# Fitting a minibinder to a Knr4/Smi1-like surface

The site on this bacterial Knr4/Smi1-like domain-containing protein posed a problem of mixed chemistry. Phenylalanine, proline and leucine side chains, which favor burial, lay among acidic groups, which are costly to remove from water. A 65-residue minibinder with two helices had to accommodate both.

Target sequence: MTNWVDGAIDDPRPASDTAVRQAEDELEVSLPSEFLAVARVHQGAAPVPAGIDLPNGFSTAVDHLLHFEDSPFVSNIVAAIFPLLDVLDEGIIPFAADVGGDFFCFDYRADTNHPSIAFWSVDWGVVPLAPNFATFLDMLRA

Starting binder sequence: MRREREELLARIAEGEERLEDIYREAKERTGRGSYEDAMSESDVEEFLEVFQEMRQILKEIRKLR

The predicted pose of the binder on its target:
Amino acid sequence: MTNWVDGAIDDPRPASDTAVRQAEDELEVSLPSEFLAVARVHQGAAPVPAGIDLPNGFSTAVDHLLHFEDSPFVSNIVAAIFPLLDVLDEGIIPFAADVGGDFFCFDYRADTNHPSIAFWSVDWGVVPLAPNFATFLDMLRA
Amino acid sequence: MRREREELLARIAEGEERLEDIYREAKERTGRGSYEDAMSESDVEEFLEVFQEMRQILKEIRKLR
Repeated sequence: MTNWVDGAIDDPRPASDTAVRQAEDELEVSLPSEFLAVARVHQGAAPVPAGIDLPNGFSTAVDHLLHFEDSPFVSNIVAAIFPLLDVLDEGIIPFAADVGGDFFCFDYRADTNHPSIAFWSVDWGVVPLAPNFATFLDMLRA
Repeated sequence: MRREREELLARIAEGEERLEDIYREAKERTGRGSYEDAMSESDVEEFLEVFQEMRQILKEIRKLR
């Protein structure tokens, strides 16, 4: 069971349907319903527990889910694409930041309706983690 | 042609630098430790204008596929 705590914005507002649809249109994907059930209600939240072991032997932690809000005070999910446009394959969509400034991503490349979960870093590129968001959450530990 | 895409990517990179400048200048101007405390209403407005331009450029990049 994953608990969620507020991130940079205390008591954030739920994302509107319009904000979610705009993000999906601009990202050219349909975001998983399991992710939206958390992310649009707990914008920018951090999971507890947050730690995760990567298959390459390193560990990191989820710092926060990306926001749908257009604000300089939060990490917007569309804004996360901008610095990565030249290096990130199409179909790899960040949805959360790790504590090191890298990203957990949905990977739509094999199935546009059922993305897997990967970690992306400048050092390692795309590192597969889990077949879906629910399984990814089950991997989190203290 | 990759030349059009490269020009649009360069404009995105310029936008990113401008956003970072807004944050940095606000912190330098106020001495505050967080961007929320440092940024004025006009800083936020400028940030949002730059962000909206970058979203428009993303749409143009998508059209080149």

All structures and shifts in binding described here came from a computer model's assessment of each interface, not from measurement.

## Variant 1: L9->V/R55->F

Predicted affinity was far lower with L9->V/R55->F, and the model could not place the binder reliably. Binder L9 had rested against target L85, while binder R55 had formed salt bridges with target E26 and D70. Valine has less reach and phenylalanine cannot pair with acids, so either change could have contributed.

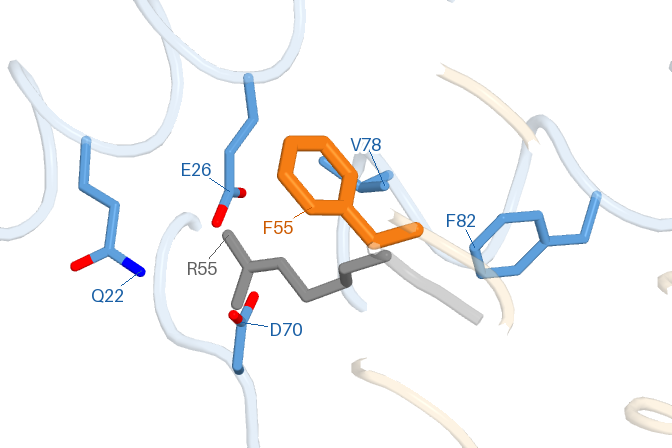
Binder R55->F near target E26, D70, V78 and F82, with the old side chain gray, the new one orange and target residues blue. In every panel, a dashed line is a polar contact in that particular model; a bond that most other predictions lack is treated as absent in the text.

## Variant 2: F47->W

The change F47->W left predicted binding about the same and was not kept. Binder F47 had lain against target P72, and the larger indole reached target S71 as well, without evident benefit.

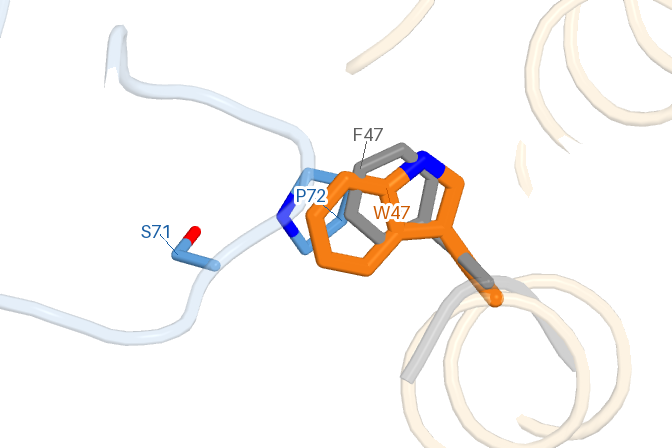
Binder F47->W beside target S71 and P72.

## Variant 3: F51->D

With F51->D, the binder roughly matched the starting design in silico. Aspartate gave up the ring's packing against target D70, N76, A79 and F82 and put a like charge near D70. Meanwhile, binder R55 gained a hydrogen bond to target N76 and contact with target V78, perhaps offsetting those costs. The change was not adopted.

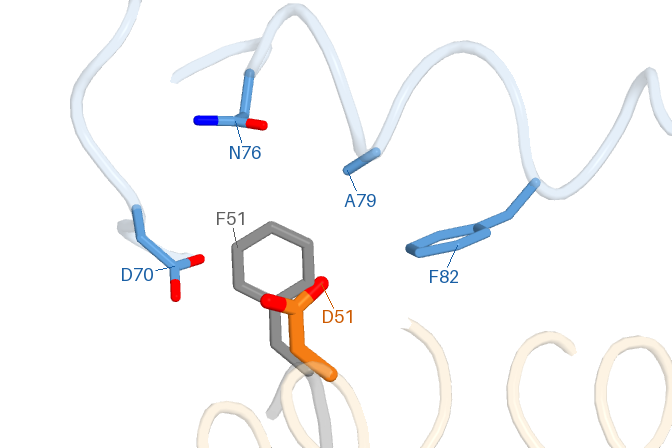
Binder F51->D among target D70, N76, A79 and F82.

## Variant 4: E36->R

Reversing a loop charge through E36->R made no appreciable difference to predicted affinity. Arginine preserved the contact with target F73 and added a salt bridge to target D10. Ion pairs at an interface's edge often yield little because water competes for both partners, which may have applied here. The starting design remained the best design so far.

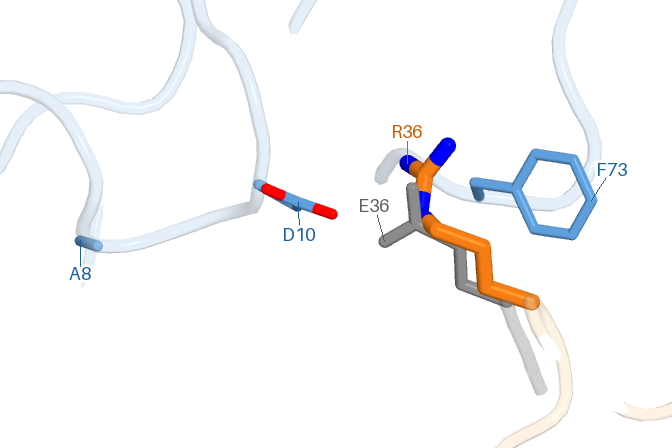
Binder E36->R near target A8, D10 and F73.

## Variant 5: I12->M/R62->F

Together, I12->M/R62->F were predicted to boost binding, and both were carried forward. Binder M12 touched target F82 and L85, as isoleucine had. Binder F62 lost arginine's salt bridge to target E28 but lay against both L27 and E28 of the target. The added nonpolar contact offered a plausible explanation, although this variant could not separate the two changes.

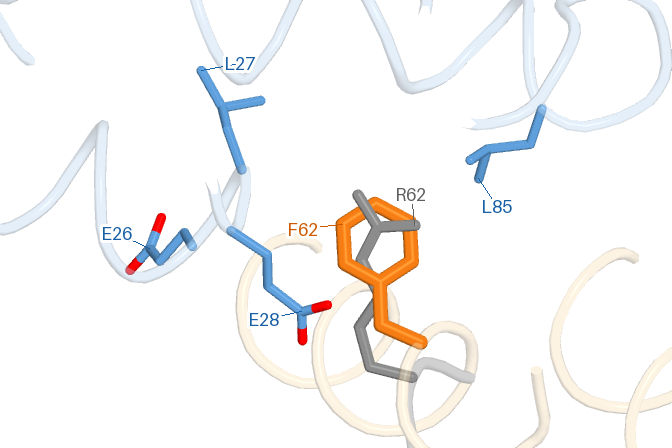
Binder R62->F beside target E26, L27, E28 and L85.

## Variant 6: L58->S

The L58->S variant underperformed the best design so far in silico and was dropped. Binder L58 had spanned target F82 and L85, whereas serine reached only F82, and several neighboring contacts shifted. A small polar side chain probably covered this hydrophobic patch less well.

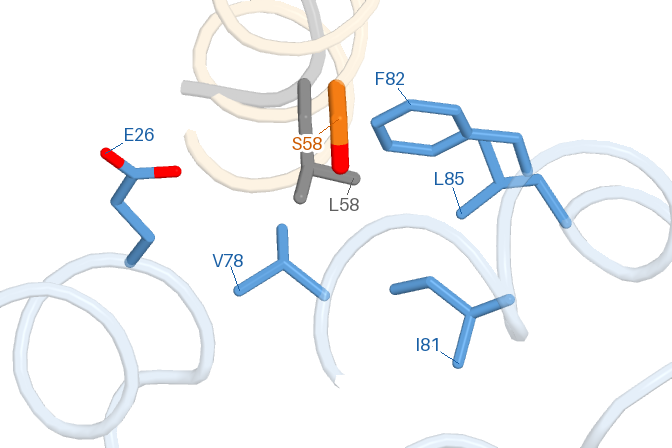
Binder L58->S facing target V78, I81, F82 and L85.

## Variant 7: L58->S/F62->R

Combining L58->S/F62->R gave far lower predicted affinity than variant 5. Serine again lost target L85, and binder R62 replaced the ring's packing against target L27 and E28 with a hydrogen bond to the backbone of target E26. The decline exceeded that from L58->S alone, suggesting that phenylalanine suited position 62 better than arginine, at least alongside S58.

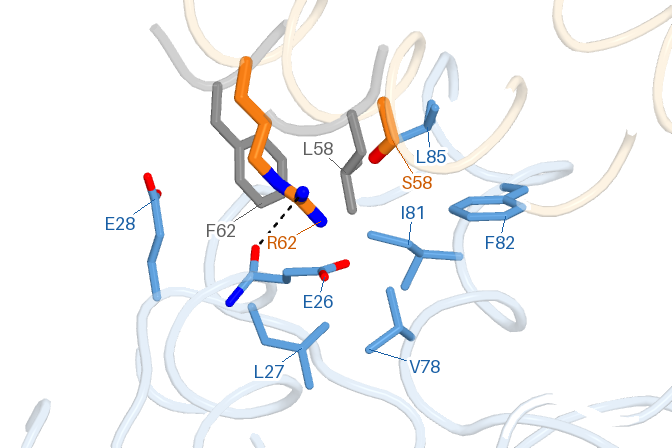
Binder L58->S/F62->R with target E26, L27, E28, F82 and L85.

## Variant 8: F51->D

Tried again, now alongside M12 and F62, F51->D raised predicted affinity and joined the best design so far. Aspartate again surrendered the ring's packing and sat near the negative charge of target D70. Binder R55 gained a hydrogen bond to target N76 and packing against target V78 and F82, so removing the ring may have let the arginine settle closer.

Much of this rearrangement had also occurred in variant 3, and the contacts did not fully explain the different outcomes. The value of the change evidently depended on the surrounding sequence.

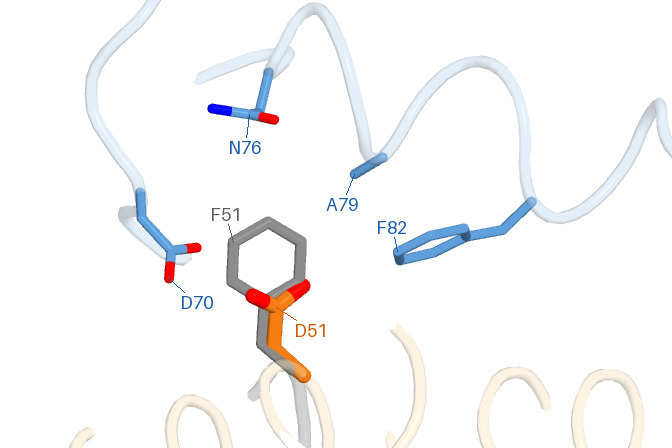
Binder F51->D, in the design carrying M12 and F62, near target D70, N76, A79 and F82.

## Variant 9: L9->F/R65->I

The pair L9->F/R65->I was predicted to diminish binding sharply. Binder I65 still touched target E90 but lacked arginine's salt bridges to target E28 and E90. Binder F9 kept target L85 and added D86, yet binder L58 lost its contact with L85, and binder R5 lost its hydrogen bond to that residue's backbone. Lost charge pairing, crowding by the new ring, or both could have been responsible.

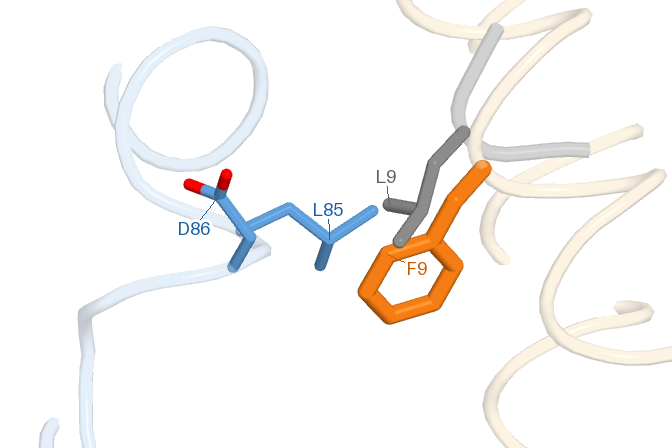
Binder L9->F next to target L85 and D86.

## Variant 10: L48->H

Predicted affinity held steady with L48->H, so leucine stayed. Binder L48 had leaned on target D70, while histidine only grazed target D70, S71 and P72. Close packing at this position appeared to matter little.

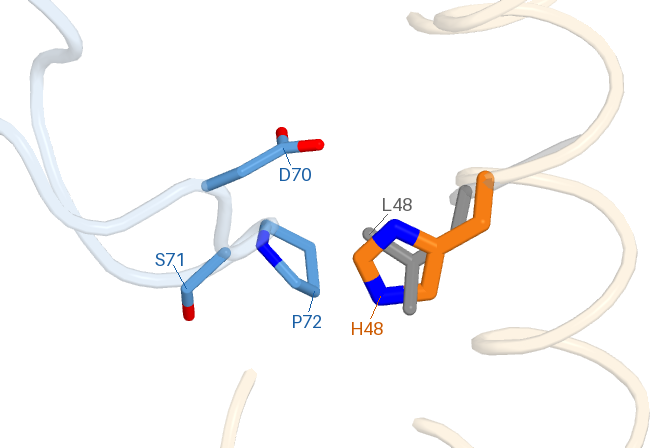
Binder L48->H near target D70, S71 and P72.

## Variant 11: E16->L/F47->W

The variant carrying E16->L/F47->W outperformed variant 8 in silico and became the best design so far. Binder E16 had scarcely reached target F82 and P83, but leucine nestled against both, giving these nonpolar rings a nonpolar partner. Binder W47 added target S71 to the existing P72 contact. Since F47->W had been neutral in variant 2, leucine seemed the likelier contributor.

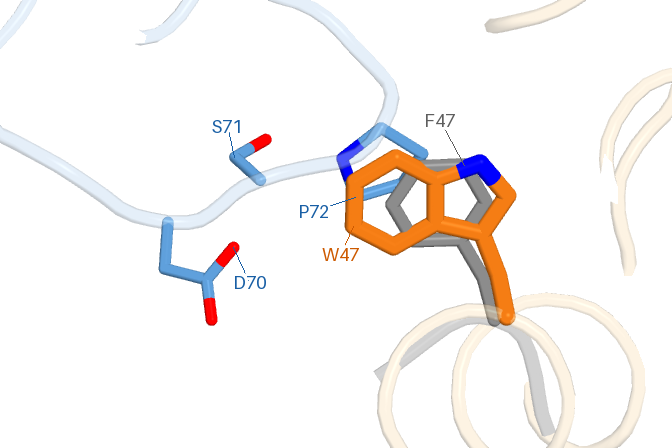
Binder F47->W alongside target D70, S71 and P72.

## Variant 12: F62->D

On its own, F62->D made predicted affinity far lower, leaving no dependable model of the complex. Binder F62 had covered target L27 and E28. Aspartate presumably both removed that packing and met repulsion from target E26 and E28.

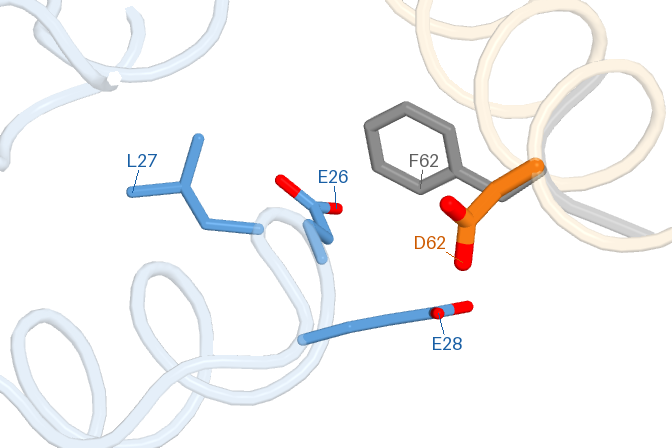
Binder F62->D, laid onto the earlier design's pose, near target E26, L27 and E28.

## Variant 13: W47->F

The reversion W47->F performed about as well in silico as the best design so far, which kept its tryptophan. Phenylalanine held on to target P72 and let go of S71. This result pointed to E16->L as the main source of the predicted gain in variant 11.

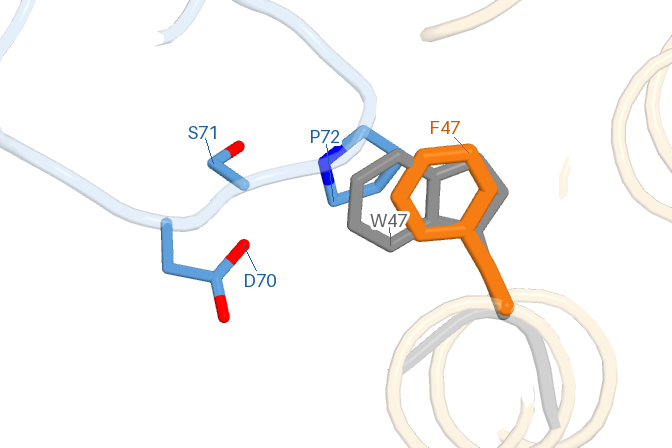
Binder W47->F beside target D70, S71 and P72.

## Variant 14: Y35->D/W47->F

Little happened to predicted binding with Y35->D/W47->F, and neither change was retained. Binder D35 touched target F73 as tyrosine had, and binder F47 this time maintained contact with both target S71 and P72. Loop position 35 apparently did not require an aromatic ring.

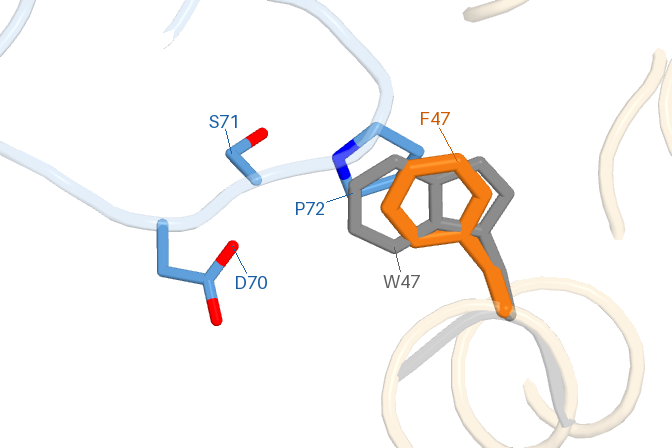
Binder W47->F, in the variant also carrying D35, near target D70, S71 and P72.

## Variant 15: W47->F/R55->Q

With W47->F/R55->Q, the binder underperformed severely in silico, and its placement became uncertain. Because W47->F alone had been tolerated, the loss was best attributed to R55->Q. Binder R55 had bridged target E26 and D70, donated a hydrogen bond to target N76 and lain along target V78 and F82. Glutamine, shorter and uncharged, probably could not sustain that network.

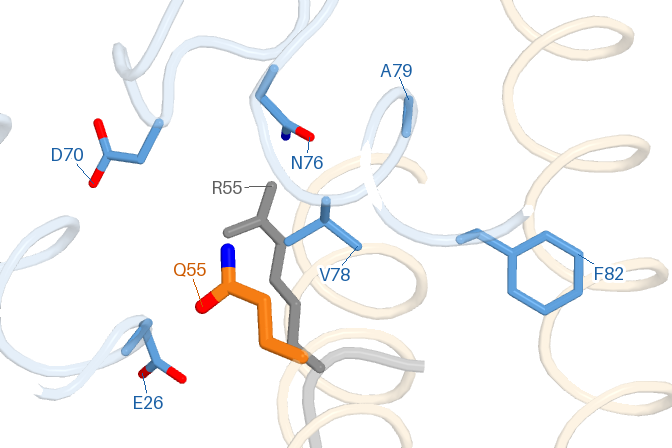
Binder R55->Q amid target E26, D70, N76, V78 and F82.

## Variant 16: D51->S

The change D51->S was predicted to leave binding essentially unaltered, and aspartate remained. Serine replaced the like-charge approach to target D70 with a hydrogen bond, but binder R55 lost contact with target F82. These effects may have canceled, or small size may have mattered more than charge at position 51.

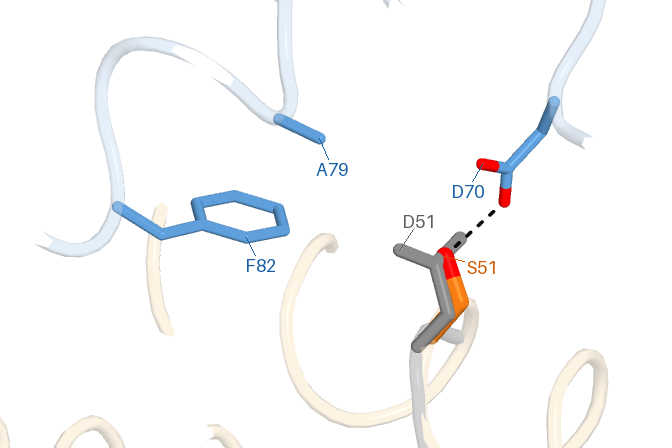
Binder D51->S near target D70, A79 and F82.

## Variant 17: M12->F/R55->K

Much lower predicted affinity followed M12->F/R55->K. Binder K55 retained the salt bridge to target D70 but lost the one to E26 and the hydrogen bond to N76, consistent with lysine's single amino group serving fewer partners than arginine's broad guanidinium. Binder F12 still met target F82 and L85, but binder R5 and L9 lost their hold on L85, and binder L58 parted from F82. The bulkier ring may therefore have shared responsibility.

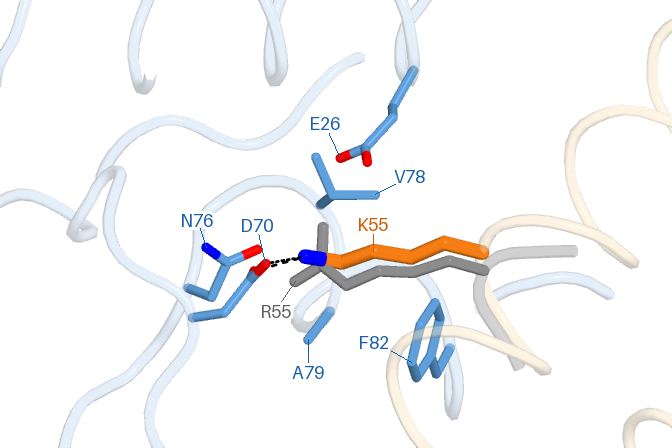
Binder R55->K among target E26, D70, N76, V78 and F82.

## Variant 18: M12->I/V44->I

The changes M12->I/V44->I had no clear effect on predicted affinity and were not kept. Binder position 12 still contacted target F82 and L85, and position 44 still contacted target P72 and F73. This tolerance hinted that R62->F had driven the gain in variant 5, though the accompanying V44->I left some doubt.

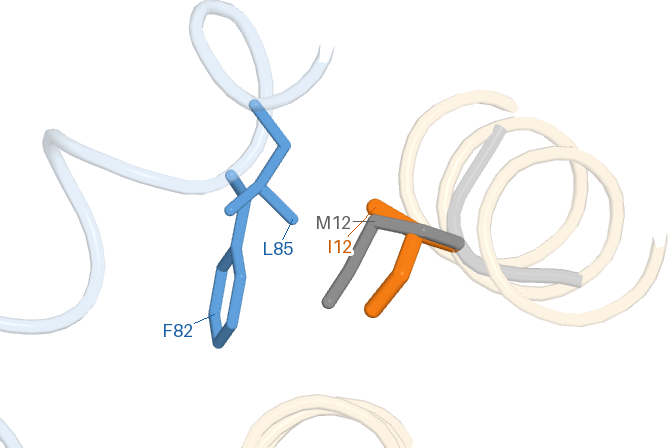
Binder M12->I against target F82 and L85.

## The resulting design

Variant 11 was the best design overall. It carried I12->M/E16->L/F47->W/F51->D/R62->F, had a confidently modeled interface and far exceeded the starting design in predicted affinity.

Final binder sequence: MRREREELLARMAEGLERLEDIYREAKERTGRGSYEDAMSESDVEEWLEVDQEMRQILKEIFKLR

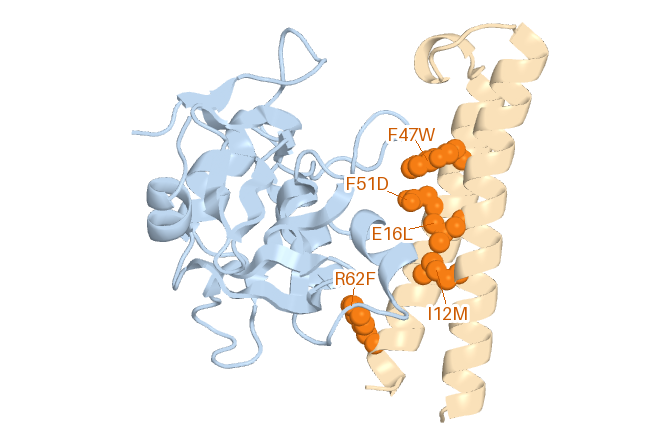
The final complex, with the target pale blue, the binder pale orange and side chains that differ from the start as orange spheres.

## What this target wanted from a binder

The predictions favored nonpolar coverage of target F82, P83 and L85, notably by leucines at binder positions 16 and 58, supported by L9 and by methionine or isoleucine at 12. They also favored phenylalanine at binder position 62, against target L27 and E28.

Among the acids, the preferred arrangement had binder R55 linking target E26, D70 and N76, with a small neighbor, aspartate or serine, at 51 once M12 and F62 were present. Binder R65 paired with target E28 and E90, although its contribution was never isolated. Binder positions 35, 36, 44, 47 and 48, around the target loop from D70 to F73, tolerated the alternatives tried.

The predictions argued against serine at binder position 58 and against aspartate or, less conclusively, arginine at 62. Valine or phenylalanine at 9, phenylalanine at 12 and isoleucine at 65 remained suspect, each having appeared only in an unfavorable pair. Replacing R55 looked especially risky: although each such variant carried a second change, all had far lower predicted affinity, even the one that kept the positive charge.